The starting design was a nanobody modelled against a DNA-binding response regulator of the OmpR family, with all three of its CDR loops resting on a largely helical patch of the target.

Target sequence: MRKTVLVVEDEFLIAMDLKLLLERHGWWVLGPAASVEEALALMDEELPAVAILDVTLRDGTVSLVAEALRAEDIPFVVASAYDKPEHVGGEILAGAPNVGKPTDQRLLLAALEQAIYRMNGTSLPLDP

Starting nanobody: EVQLVESGGGLVQPGGSLRLSCAASGFTLEVFRMSWVRQAPGKGLEWVATIIGFFGTTDYVDSVKGRFTISRDNAKKSLYLQMNSLRAEDTAVYYCAKLKFKSGEIDYRGQGTLVTVSS

The two are predicted to dock like this:
């Protein structure tokens, strides 16, 4: 099974930078999607293993994508400069790892791998 | 908790109209594919209509096209089925259903509301 990541980001250059980074590190990118309707349409065609949600989407529409992901038990990380992203993008975001903005590439990649490991029931190394 | 509660069924003469309602709670209605399905006496479930996605694209089984209209009101968290030009063959228990992504399987459905079309 390939590692497919849904990227939800409405800034084109940021979205393309994420896509290139993820593809170089063995991920198949679903999207990037610039809107809630585009993200939901992509999920109707293929379910990702994990998602990256940019909280700075206008009008908090990213929370609707988060709701769909949780309904399908798909983990996600958020990209936010705000310490508690749920206060900006809605309570559905509570508990999701925040990889920050600007996003550190190593932290992002680690967070995605960690999200997939937890969904597969794999304990963290050395400290289960 | 996801809940779907259908209403608006009843007895109607052929050629008549009914409007079915489905009150939805526990989820954001416009995020998910929503359908009306029906079950005639002694028959299996038949898909009737679906409303899809944020924009609300609709689709219908051929036997009801031009007669039935699916719609929703996101602010009232309600799904509707307007049924016009009803026929005896439309007699069934009608269910409101929330679907899973990709597969289109029923995730949740309500208790149903009975529509009887009889002279």
């Amino acid at each position: 099974m390939r590692k497919t990541v849904l990227v939800v980001e409405d800034e084109f250059l940021i979205a393309m930078d994420l896509k290139l980074l993820l593809e170089r590190h063995g991920w198949w990118v679903l999207g990037p999607a610039a809107s809630v309707e585009e993200a939901l349409a992509l999920m109707d065609e293929e379910l990702p293993a994990v998602a990256i949600l940019d909280v700075t989407l206008r009008d908090g529409t990213v929370s609707l994508v988060a709701e769909a992901l949780r309904a399908e038990d798909i983990p996600f990380v958020v990209a936010s400069a705000y310490d508690k992203p749920e206060h900006v993008g809605g309570e559905i975001l509570a508990g999701a790892p925040n990889v920050g903005k600007p996003t550190d590439q190593r932290l992002l990649l680690a967070a995605l791998e960690q999200a997939i490991y937890r969904m597969n029931g794999t304990s963290l190394p050395l400290d289960p | 908790e996801v809940q779907l509660v259908e209403s608006g069924g009843g007895l109607v003469q052929p050629g008549g109209s009914l409007r079915l309602s489905c009150a939805a709670s526990g989820f954001t209605l416009e995020v998910f594919r929503m359908s009306w399905v029906r079950q005639a006496p002694g028959k299996g479930l038949e898909w009737v209509a679906t409303i899809i996605g944020f924009f609300g694209t609709t689709d219908y089984v051929d036997s009801v096209k031009g007669r039935f209209t699916i719609s929703r009101d996101n602010a009232k968290k309600s799904l509707y089925l307007q049924m016009n030009s009803l026929r005896a063959e439309d007699t069934a228990v009608y269910y409101c259903a929330k679907l899973k992504f990709k597969s289109g399987e029923i995730d949740y459905r309500g208790q149903g509301t009975l529509v009887t079309v009889s002279s």

Residues are numbered sequentially along each chain, not by an antibody scheme. In the binder's CDR1, T28 lay against target L64 and hydrogen-bonded to E67, while V31 and F32 covered the surface around target A68. In CDR2, F54 and F55 both met target E37, and in CDR3, F101 spanned the target from M43 to E72. All structures and binding effects described here were computed, and none should be taken as an experimental result.

The first variant carried F32P, in CDR1, where the phenylalanine had rested on target E67, A68 and A71. It ranked far worse than the starting design, and no reliable pose emerged. Proline probably could not cover the two alanines as a broad aromatic ring did, and it may also have distorted the loop.

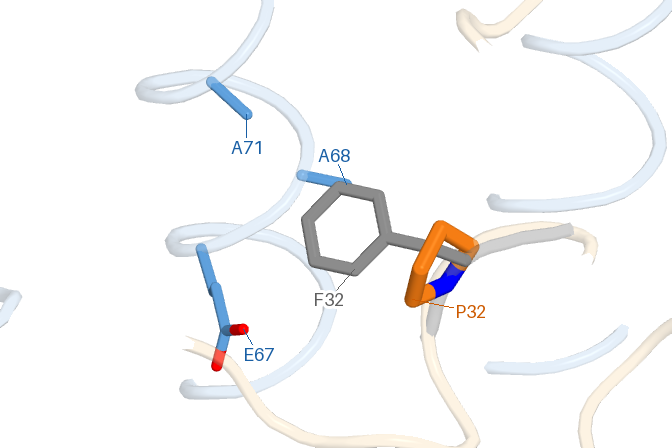
Binder mutation F32P, with the old side chain in gray, the new one in orange and target E67, A68 and A71 in blue. Dashes in these pictures mark polar contacts in a single prediction; some don't hold up in repeat predictions, and the text doesn't count them.

F32R exchanged the same ring for a long, positively charged side chain. Predicted binding was much weaker, with no dependable placement of the nanobody. Although target E67 offered an opposite charge, arginine was likely a poor match for the nonpolar surface of A68 and A71.

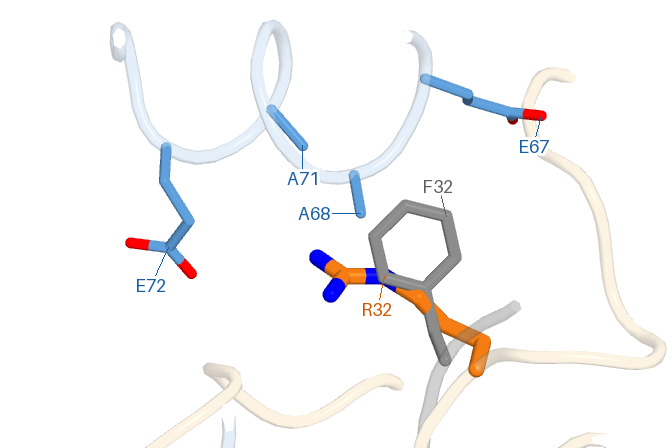
F32R laid onto the earlier design's pose, beside target E67, A68, A71 and E72.

In CDR2, F54D replaced a ring that touched target E37 and L64. This variant scored far below the start. Its contacts could not be assigned with confidence, but aspartate would have removed nonpolar surface and brought a negative charge close to E37, a plausible source of repulsion.

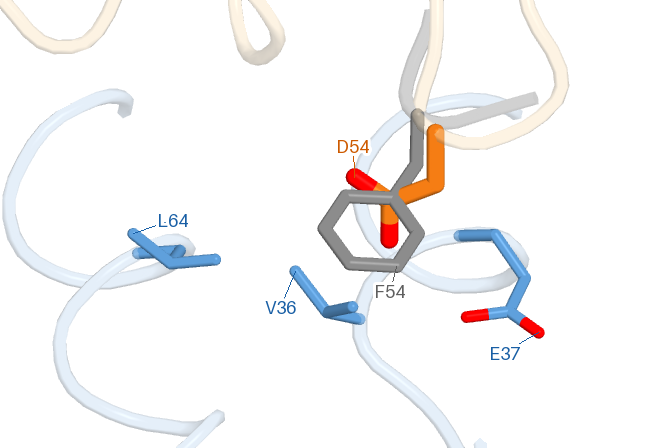
F54D superimposed on the earlier pose, with target V36, E37 and L64.

F32N put a small, neutral amide in place of the CDR1 ring that lay on target E67, A68 and A71. Computed binding went down sharply, and the pose was uncertain. Asparagine has neither arginine's charge nor proline's backbone constraint, so loss of the ring looked like the common cause.

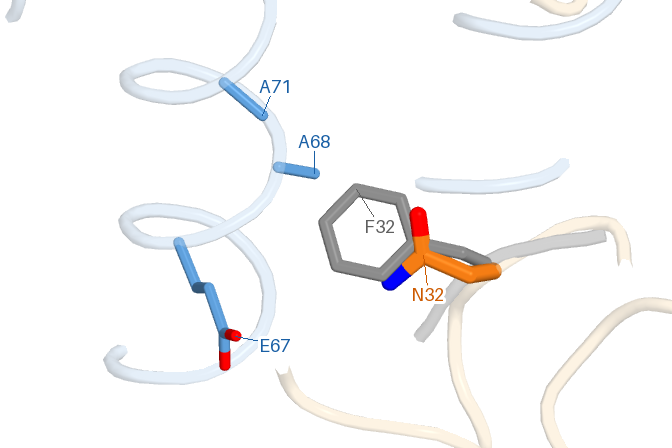
F32N overlaid on the earlier pose, next to target E67, A68 and A71.

The next variant combined F32Y, adding a hydroxyl to that ring, with F101V in CDR3. Binder F101 had contacted target M43, D44, A68 and E72, with a backbone hydrogen bond to E72. The pair ranked far below the start and gave no trustworthy complex. Valine may have been too short, or the hydroxyl poorly accommodated, but the two effects could not be separated.

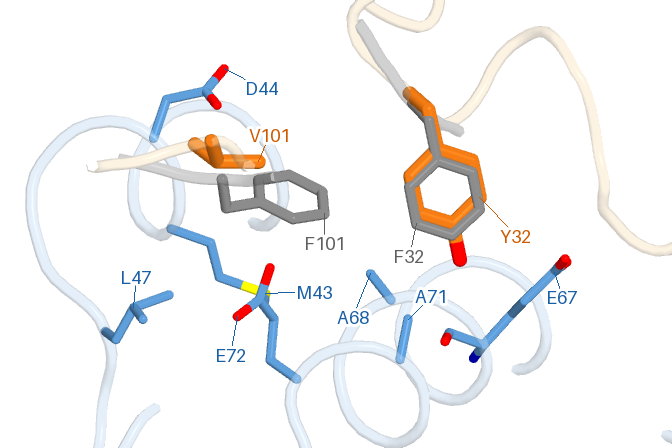
F101V and F32Y on the earlier pose, among target M43, D44, E67, A68, A71 and E72.

F32T with F101A shrank both binder phenylalanines, which shared target A68 as a partner. The nanobody was predicted to bind far more weakly, and its position was unresolved. Threonine and alanine presumably left much of the target's nonpolar patch uncovered.

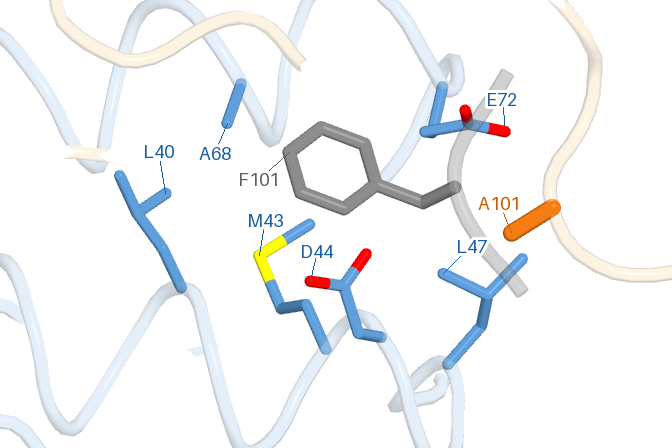
F101A laid onto the earlier pose, with target L40, M43, D44, A68 and E72.

K100E reversed the charge of a CDR3 lysine that only grazed target E72. Computed binding fell steeply, leaving no reliable pose. Charges act beyond direct contact, so a glutamate here was probably repelled by E72 and the generally acidic site.

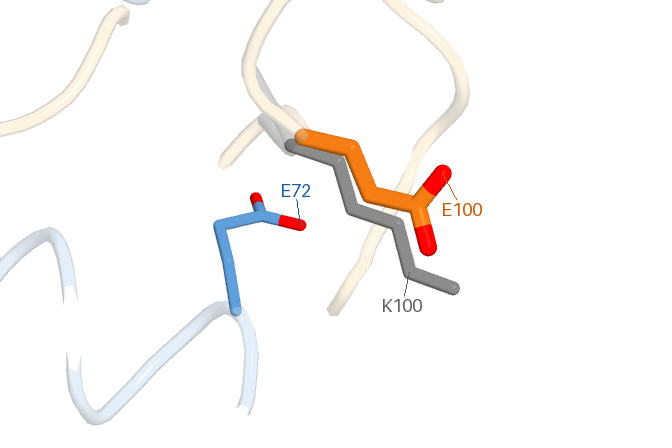
Binder mutation K100E beside target E72.

On its own, F101L substituted an aliphatic side chain for the ring that met target M43, D44, A68 and E72. It scored far below the starting design and could not be placed with confidence. Being hydrophobic was apparently insufficient here, which suggested that the ring's reach and flat shape mattered.

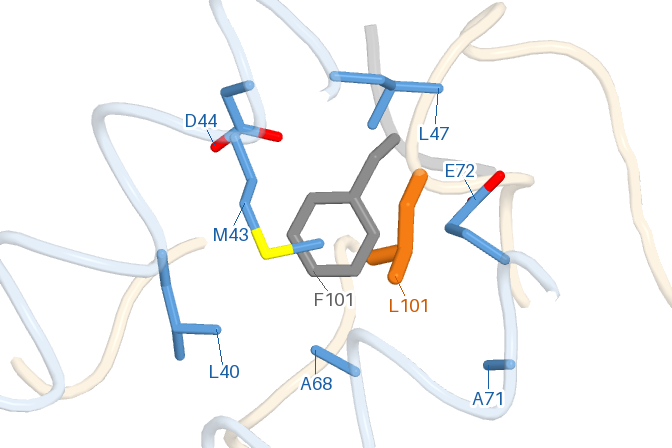
F101L overlaid on the earlier pose, among target L40, M43, D44, A68 and E72.

F101K placed a positive charge where the same ring had touched the target's acidic D44 and E72. Predicted binding was far weaker, and no clear arrangement emerged. Any attraction to those acids seemingly failed to repay the loss of aromatic packing against M43 and A68.

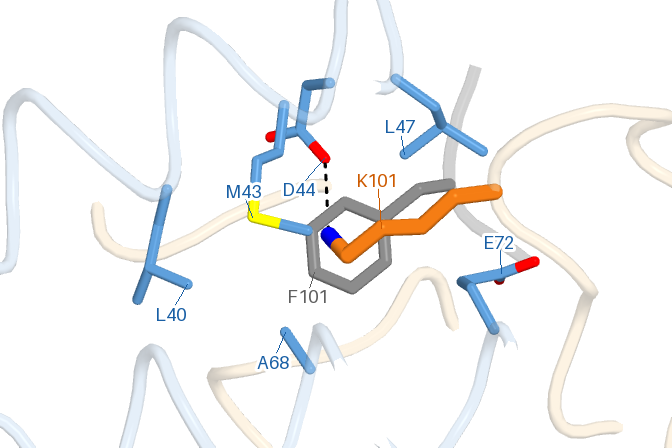
F101K with target L40, M43, D44, L47, A68 and E72.

F55W and K100R came together, enlarging the CDR2 ring that leaned on target E37 and changing the CDR3 lysine that brushed target E72. This variant ranked better than the start and became the best design so far, so both mutations were carried forward. W55 kept the contact with E37 and added a hydrogen bond to it, while R100 lay against E72 and formed a salt bridge. Binder K102 also gained a hydrogen bond to the backbone of target E45. Tryptophan's ring NH and arginine's guanidinium both suit acidic partners, and either could have contributed.

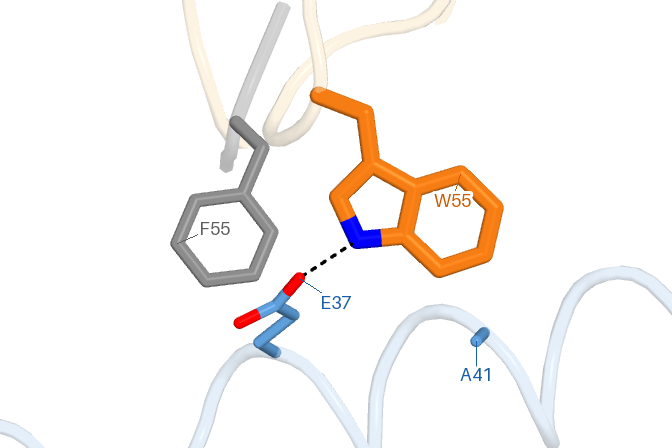
Binder mutation F55W near target E37 and A41.

F101K was then made on this new background, where the ring touched target L40 as well as M43, D44, A68 and E72. The variant scored far below the best design so far, without a credible pose. The added polar contacts elsewhere apparently could not substitute for the ring.

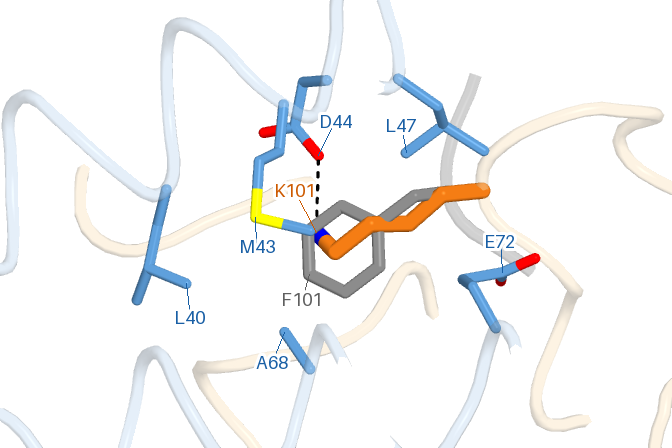
F101K amid target L40, M43, D44, L47, A68 and E72.

Another variant paired I52L in CDR2 with K102I in CDR3. Binder I52 had scarcely reached target D44, whereas K102 had contacted target E45 and L47 and hydrogen-bonded to the E45 backbone. Computed binding dropped a long way. With no dependable structure, contacts could not explain the result, though altered side-chain branching might have disturbed either loop.

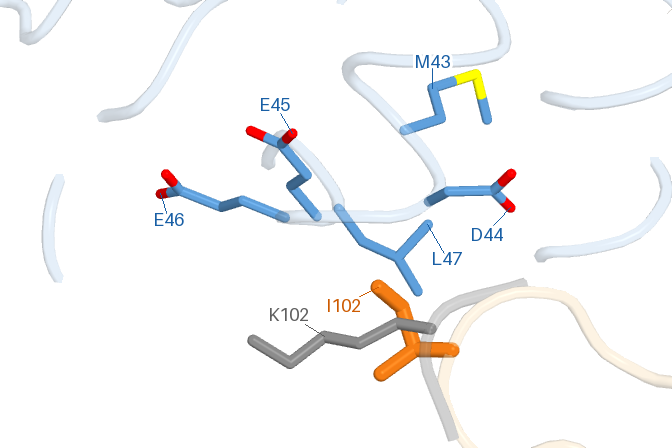
K102I alongside target M43, D44, E45, E46 and L47.

F54P and K102A shortened two binder side chains: the CDR2 ring, by now resting on target V36 and E37, and the lysine that reached target E45 and L47. Predicted binding was stronger, and both mutations joined the best design so far. P54 settled against target L40, and A102 kept the L47 contact while giving up E45. Elsewhere, binder R33 came against target D44, and R100 lost its packing against E72. The compact, nonpolar replacements may have let the loops seat better, although neither was tested alone.

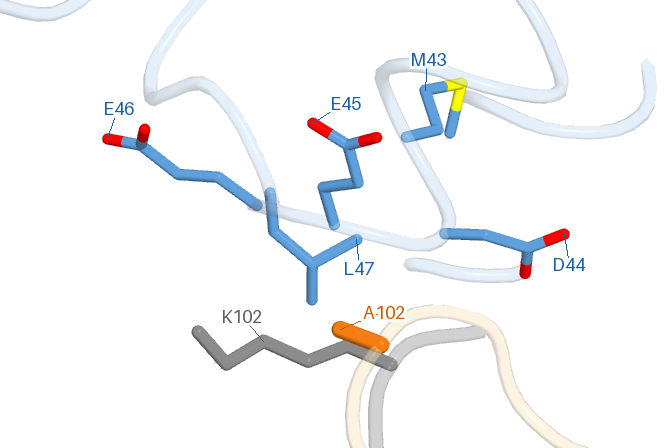
K102A with the target stretch from M43 to L47.

V31W enlarged a CDR1 valine that sat on target L64 and A68, while the accompanying F101N replaced the ring contacting target L40, M43, D44, A68 and E72. The combination ranked far worse than the best design so far, and its pose was unreliable. Earlier results at position 101 made asparagine a likely cause, but crowding by tryptophan was also possible.

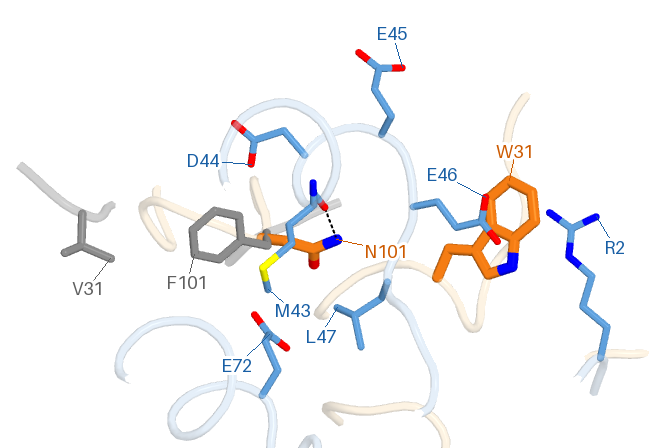
F101N and V31W, with target residues including M43, D44, L47 and E72.

P54M and F101L changed two binder residues that both touched target L40, the CDR2 proline and the CDR3 phenylalanine. This variant was predicted to bind much more weakly. M54 reached target V36, E37 and L40. L101 retained M43, A68 and E72, including the backbone hydrogen bond, but lost L40 and D44, and binder R33 also lost its packing against D44. Leucine's smaller footprint offered a likely explanation, consistent with F101L alone, though methionine may have shared the cost.

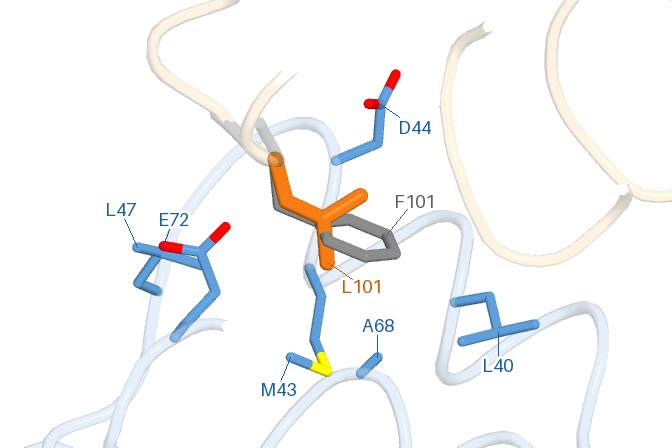
F101L against target L40, M43, D44, L47, A68 and E72.

W55S removed the large CDR2 ring from a residue that lay against target E37 and made a backbone hydrogen bond to it. Computed binding went up, making this the best design so far. S55 hardly touched E37, while binder V31 gained a contact with target L40. The local contacts did not explain the gain, but less bulk may have allowed a better fit elsewhere. Tryptophan's contacts with E37 appeared dispensable in this background.

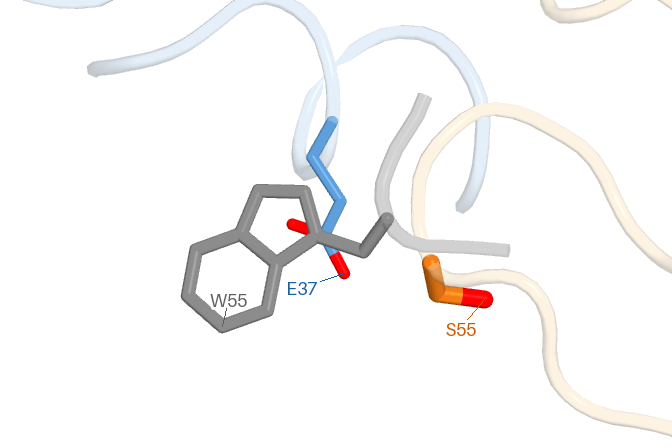
Binder mutation W55S next to target E37.

F32V put a small, branched hydrophobic residue in place of the CDR1 ring on target E67, A68 and A71. It scored far below the best design so far and yielded no convincing pose. Valine probably lacked the reach to cover that helical surface, in keeping with the other mutations that removed this ring.

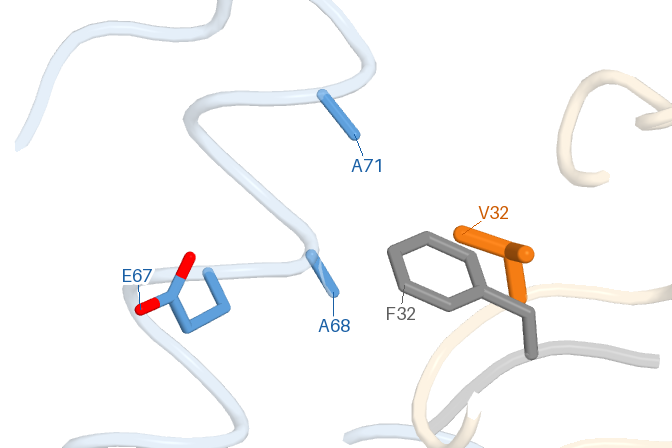
F32V beside target E67, A68 and A71.

The best design overall was the variant produced by W55S. It differed from the start by F54P, F55S, K100R and K102A, ranked far better, and had a confidently predicted interface.

Final nanobody: EVQLVESGGGLVQPGGSLRLSCAASGFTLEVFRMSWVRQAPGKGLEWVATIIGPSGTTDYVDSVKGRFTISRDNAKKSLYLQMNSLRAEDTAVYYCAKLRFASGEIDYRGQGTLVTVSS

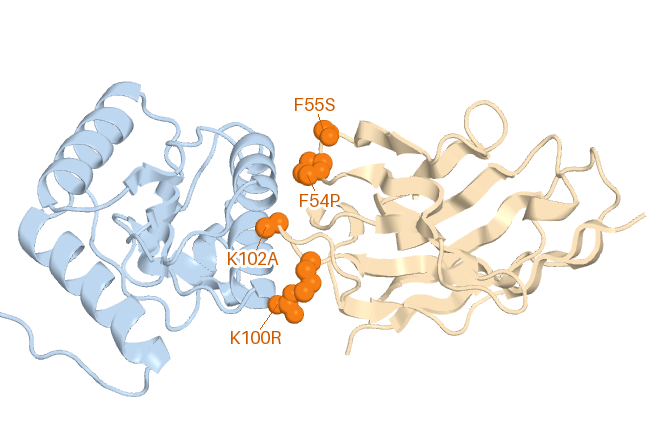
The whole final complex, with the target in pale blue, the binder in pale orange and the side chains that differ from the start as orange spheres.

Against this target, the predictions favored a binder that covered a nonpolar patch and complemented the acids around it. Two phenylalanines appeared to carry the interface: binder F32 on target E67, A68 and A71, and binder F101 across target L40, M43, D44, A68 and E72. Binder V31 extended the nonpolar cover over target L40, L64 and A68. Around these, binder T28 hydrogen-bonded to target E67, and binder R33 and R100 formed salt bridges with target D44 and E72, respectively.

Compact residues were favored in the neighboring binder positions, with serine at 55 and, as a pair, proline at 54 on target L40 and alanine at 102 on target L47. The predictions argued against acidic side chains at binder positions 54 and 100, near the target's glutamates, and against replacing either F32 or F101, even with a smaller hydrophobic residue or a positive charge.